Q: The target is a DUF7344 domain-containing protein from Natronolimnohabitans: MTPPINLPEPTIVSESGLEATAAVMGLLAAQRRRALLRYLERVDGAATLSEVAEAIATETRRSDPAVISDHADAASRAVRDTRISLHHVHVPKLAEADAIDYDPETETLTLLERGRTLLERQAAVCGPIRE

The starting design is a 72-residue minibinder: MSAEERLRELRRAIRRILIRVTRDFIREIREETSDRREIRREYRNFYRFLRRNFFRIYGIDADEFYRELFRD

A model of the two together, with the target as the first chain:
Amino acid sequence: MTPPINLPEPTIVSESGLEATAAVMGLLAAQRRRALLRYLERVDGAATLSEVAEAIATETRRSDPAVISDHADAASRAVRDTRISLHHVHVPKLAEADAIDYDPETETLTLLERGRTLLERQAAVCGPIRE
Amino acid sequence: MSAEERLRELRRAIRRILIRVTRDFIREIREETSDRREIRREYRNFYRFLRRNFFRIYGIDADEFYRELFRD
């Protein structure tokens, strides 16, 4: 067995290093953006917006005890609301940061190298801490 | 500069960044939705994210963080 790899040292205290850290923190602040990136990696890097919205909405229903297991109408509205939020807010932010590519004609999201790097930083920071 | 002073400066720098990110995220949530239950859930999830990933790791005092966040 190889010895455990030491975690990389935090960004050195400098203005440029702190601004890069702030940008990463901002991209990873929203749970839906983290869930989107994780889902894309899980399915080998590409999925439609509707597939992502369904996966995230399903995960939210299972993890929030205040959400009653309910009628099909409520589940469909949750997927639709999630899709709108992803399309209006989260996809543009991740695409602008080059974390994903979005093709509006096919409505396909593709995980880019920068997006994999964000997932790697999330894992390093959250290693001993669970969501 | 002493090692102790260096650690204090790092904590202050990280806290300043987290405050800026928090204010930006609050604005983001308010633009995304006006549903009070969803807003409360998003604030709770974000607070857990900060505690798990930053407060404990960098030794940031949550009371000091909230005092500075709401000072303005």

How does it sit?

A: Two helices meet the target. On the first, I17, L18, V21 and F25 cover a nonpolar stretch formed by target L18, A22, M25, A29 and A30, while R20, E28 and E32 form salt bridges with target E19, R33 and R32, respectively. On the second, F46, F49 and F54 rest against target A29, L28 and M25. These structures, and every effect on binding, are computational judgments from a model's assessment of the interface, not measurements.

Q: What do A13E, I17N and R52N do together?

A: A13 grazes target L18, I17 packs against target L18 and A22, and R52 has no stable partner. The predicted effect is negative. The binder cannot be placed reliably, perhaps because polar side chains suit that greasy patch poorly.

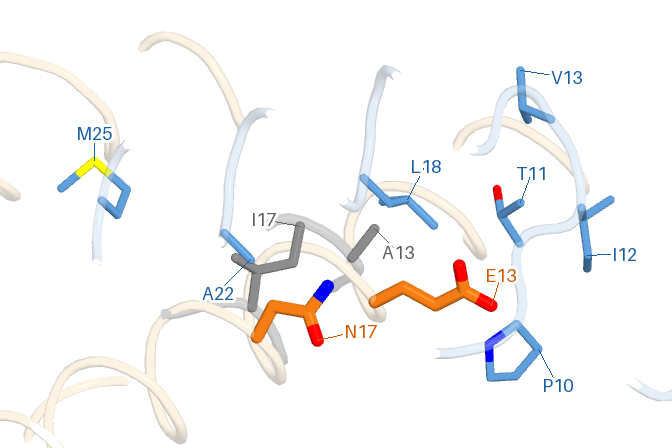
I17N and A13E near target V13, L18 and A22, with old side chains gray, new ones orange and target residues blue. Throughout, dashed lines are the polar contacts of just the one model drawn; only those that persist from model to model count as bonds in the text.

Q: And E28D with F49I?

A: E28 pairs with target R33 and lies against V89 and K93; F49 covers target L28 and R34. This design is inferior by the score. Its placement is uncertain, but both shorter side chains may struggle to reach their partners.

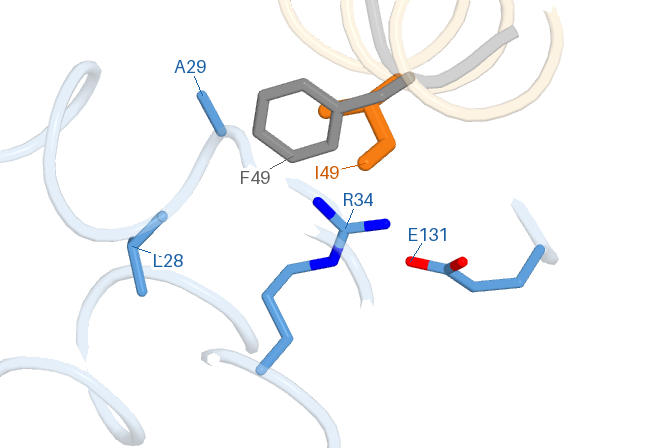
F49I overlaid on the parent pose, near target L28 and R34.

Q: What about A13D, E28H and F46E?

A: The original residues meet target L18, R33 and A29, respectively. The design is expected to be a much weaker binder. No dependable pose emerges; removing a salt bridge and putting acids beside nonpolar residues could both contribute.

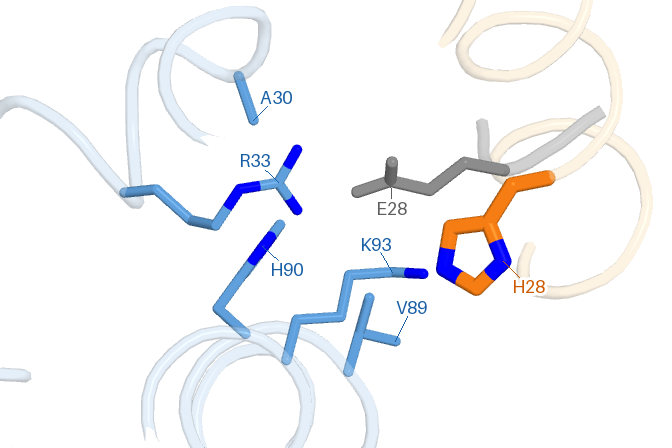
E28H overlaid on the parent pose, near target R33, V89 and K93.

Q: How do R20K, E28A and F49K fare?

A: R20 and E28 pair with target E19 and R33, while F49 contacts target L28 and R34. The predicted effect is strongly negative. The arrangement is unresolved, though alanine cannot form a salt bridge, and K49 might repel target R34.

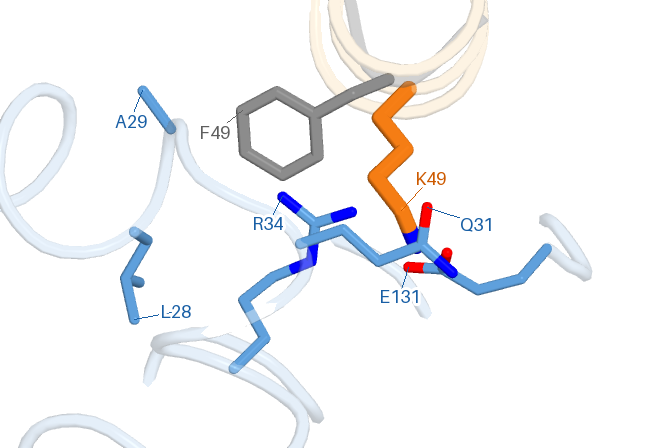
F49K overlaid on the parent pose, near target L28 and R34.

Q: What happens with L18S, F46A and R48D?

A: Binder L18 touches target M25, F46 touches target A29, and R48 has no regular contact. The design is superior by the score and becomes the parent sequence. S18 only brushes target M25, while A46 still meets A29. The binder shifts, bringing L50 onto target M25 and F54 onto target V24. Smaller side chains may let the helices settle better, though no substitution is isolated.

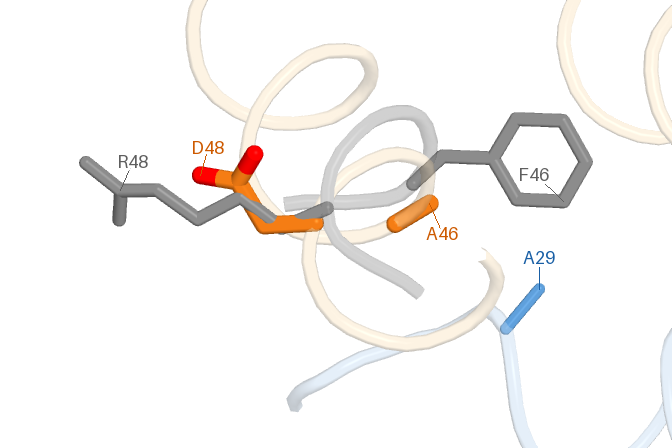
F46A and R48D, shown with target A29.

Q: And R16E with R20H?

A: R16 skims target E15, and R20 pairs with target E19. The predicted effect is negative. Neither replacement holds a contact, and the pose moves. I57 gains target M25 and R121, but I17, E32 and F54 lose their links to target A22, R32 and V24. Making the binder more negative near two target acids may drive this rearrangement.

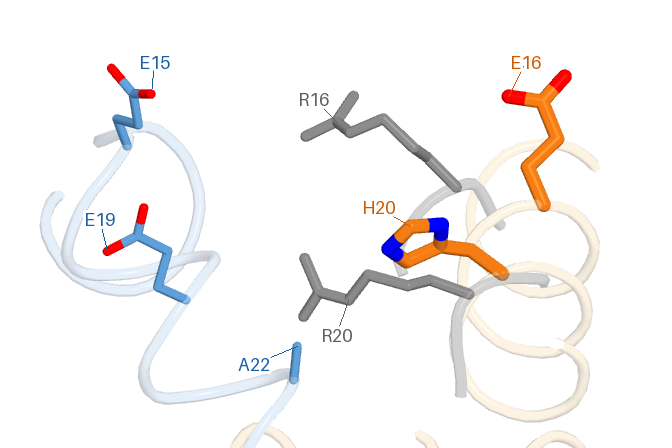
R20H and R16E near target E15, E19 and A22.

Q: What do A13Q and E42Q bring?

A: A13 and E42 lightly touch target L18 and Q31, respectively. This design is expected to be a stronger binder, and both substitutions carry forward. Q13 packs against target L18, Q42 grazes target R32, and N45 switches its hydrogen bond from target Q31 to R34. Glutamine at 13 plausibly adds reach without adding charge.

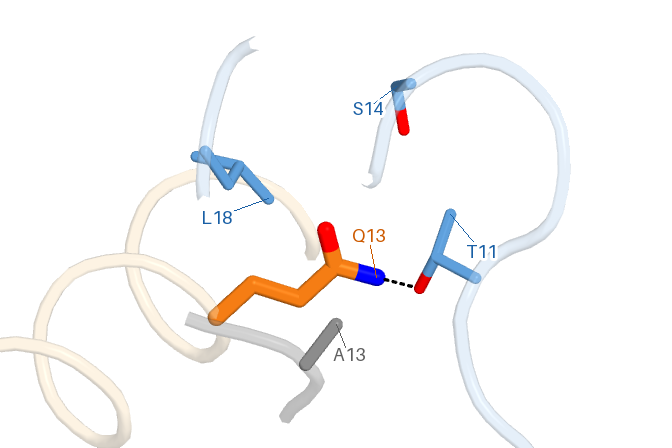
A13Q near target T11, S14 and L18.

Q: How about D24E and Y47I?

A: Neither original residue consistently touches the target. The predicted effect is positive, so this becomes the parent sequence. The replacements make no lasting contact either, but the pose shifts: I17 gains target T21 and M25, F54 trades target V24 for T21, and Y58 leaves T21. The benefit is probably indirect.

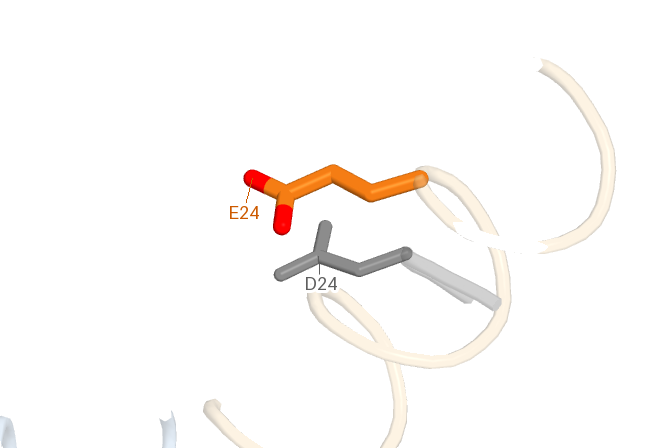
D24E, with no target residue near enough to show.

Q: And I19V, E32V and Y43L?

A: Only E32 engages the target, now hydrogen-bonding to S85 and leaning on V89. The design is superior by the score, and all three are kept. V32 rests against target S85, V19 and L43 have no steady partners, and R41 loses a hydrogen bond to target Q31. These contacts do not readily explain the gain.

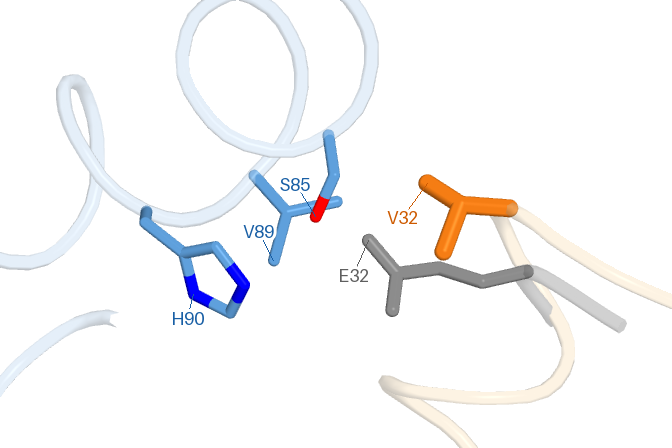
E32V near target S85, V89 and H90.

Q: What comes of R6Y, L10F and E28S?

A: R6 and L10 have no stable contacts in this parent sequence, whereas E28 holds target R33, V89 and K93. The design is expected to be a weaker binder. Y6 reaches target L7, V13 and the P8 backbone, and F10 meets target I12, but S28 has no salt bridge and merely skims V89 and K93. That loss may outweigh the added packing.

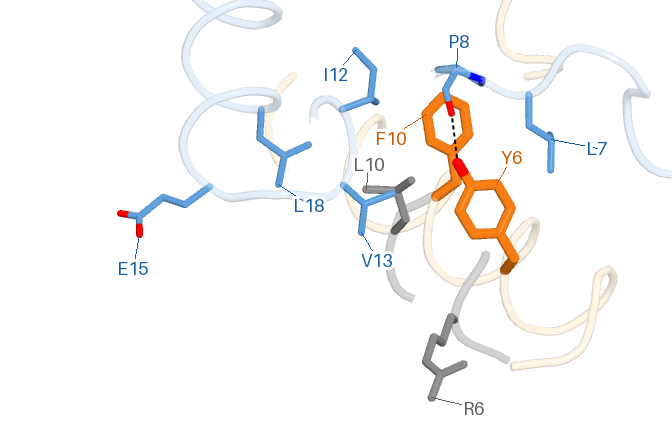
L10F and R6Y near target L7, P8, I12 and V13.

Q: What about E28W, R41S and Q42W?

A: E28 bridges to target R33, R41 lies against target V67, and Q42 brushes target R32. The design is far inferior by the score. It has no trustworthy pose; a bulky, uncharged ring at 28 may fit badly between target R33 and K93.

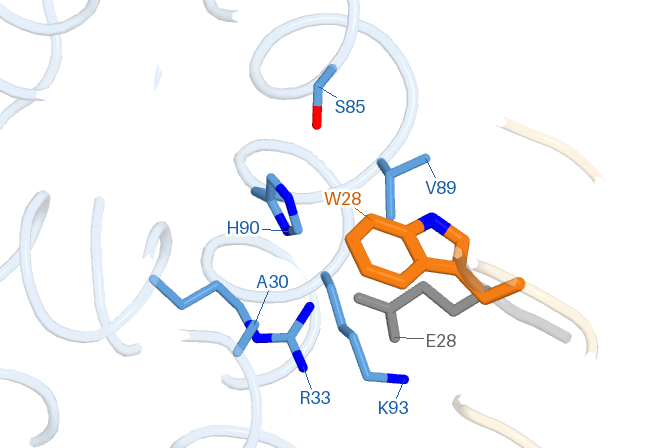
E28W overlaid on the parent pose, near target R33, V89 and K93.

Q: And E28D paired with Y58F?

A: E28 contacts target R33, V89 and K93, and Y58 sits on target I12. The predicted effect is negative. F58 keeps I12, but D28 pairs with target K93 instead of R33, while I17 and S18 lose target M25. Charge alone seems insufficient at 28, where glutamate's extra length may matter.

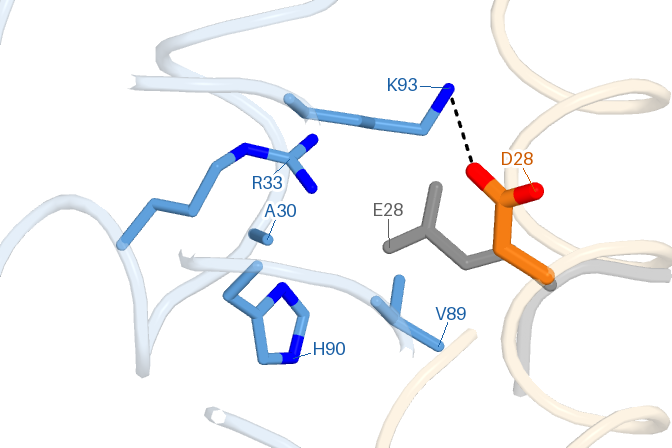
E28D near target R33, V89 and K93.

Q: How do Q42M and Y58P do?

A: Q42 grazes target R32, and Y58 packs against target I12. The design is expected to be a far weaker binder. No reliable placement is found. Proline, which lacks a backbone hydrogen-bond donor, may distort the second helix.

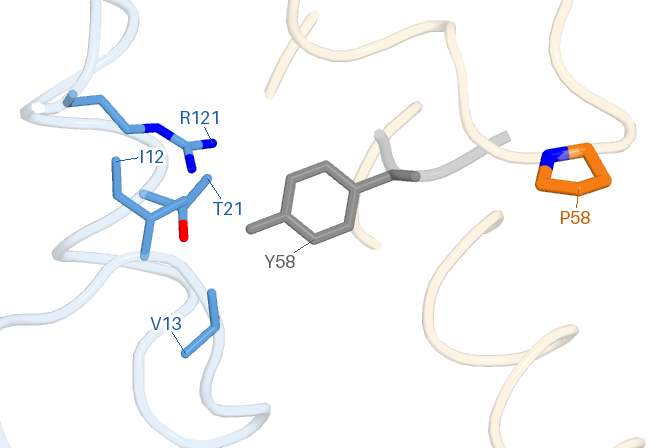
Y58P overlaid on the parent pose, near target I12 and T21.

Q: What of V32I and R56T?

A: V32 touches target S85, and R56 just reaches target C126. The predicted effect is about neutral, so the parent sequence stays. I32 contacts target S85 and V89, while T56 has no steady partner. Position 32 apparently accepts either branched side chain.

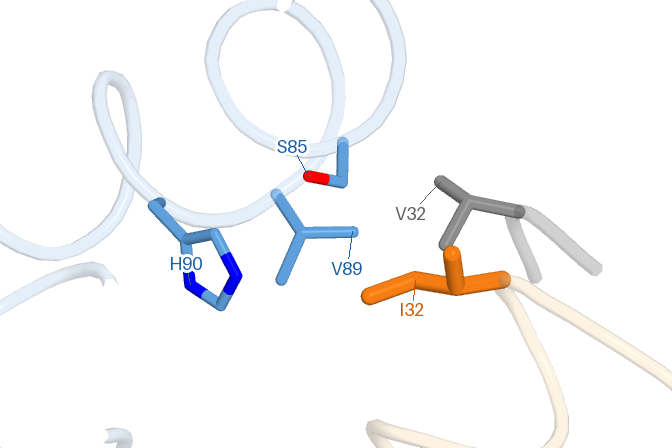
V32I near target S85, V89 and H90.

Q: And F49M, R52H and Y58F?

A: F49 nestles against target L28, R34 and Q122, R52 is unengaged, and Y58 meets target I12. The design is markedly inferior by the score. M49 retains only target R34, H52 grazes target P128, and F58 moves to target L18 and T21. Losing the broad aromatic surface at 49 is a plausible cause, though the other substitutions could contribute.

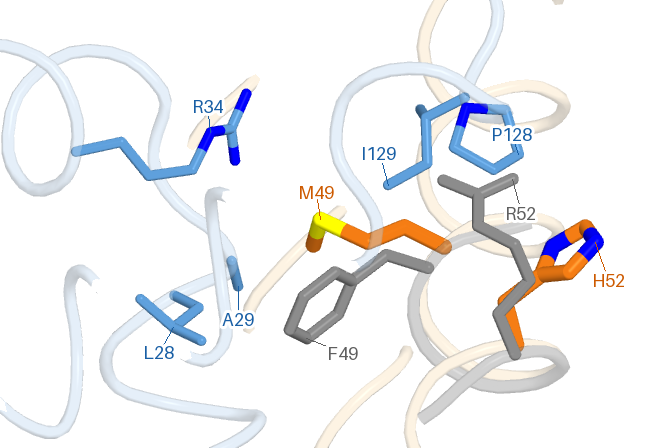
F49M and R52H near target L28, R34 and P128, with the parent binder overlaid on the new pose.

Q: What do R20Q and F25Y do?

A: R20 pairs with target E19, and F25 covers target A29 and A30. The design is roughly equal by the score and is not carried forward. Q20 loses the salt bridge and Y25 keeps only target A30; V21 gains target G26 as I17 loses target T21 and M25. The bridge to E19 appears dispensable, at least in this combination.

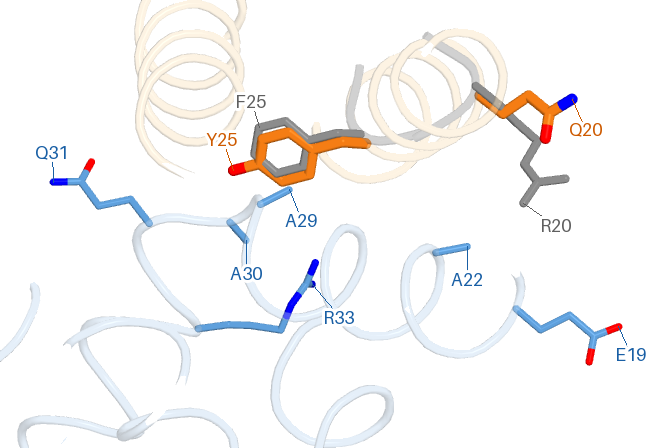
F25Y and R20Q near target E19, A29 and A30.

Q: Which design is best overall?

A: The one carrying A13Q, L18S, I19V, D24E, E32V, E42Q, Y43L, F46A, Y47I and R48D, which is expected to be a much stronger binder than the start. Its sequence is: MSAEERLRELRRQIRRISVRVTREFIREIREVTSDRREIRRQLRNAIDFLRRNFFRIYGIDADEFYRELFRD

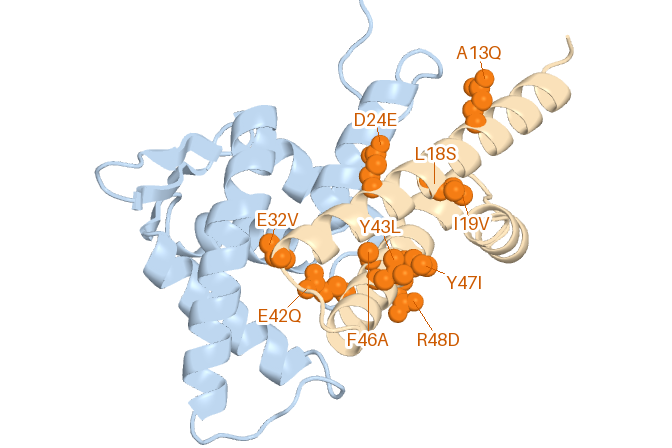
The whole final complex, with the target pale blue, the binder pale orange and side chains that differ from the start as orange spheres.

Q: What does this target want from a binder?

A: The predictions favor nonpolar coverage of the target from L18 to A30, supplied by binder I14, I17, V21, F25, L50 and F54 and centered on target M25. They also favor glutamate at 28, reaching target R33, and phenylalanine at 49, against target L28, R34 and Q122. Every design replacing either fares worse, although always alongside other substitutions. Nearby, N45 hydrogen-bonds to target Q31 and R34.

Around that core, the preferred combination has small residues at binder positions 18 and 46, glutamine at 13, and valine or isoleucine at 32. More tentatively, the predictions argue against acids at 13, 16 or 46, a polar residue at 17, and proline at 58.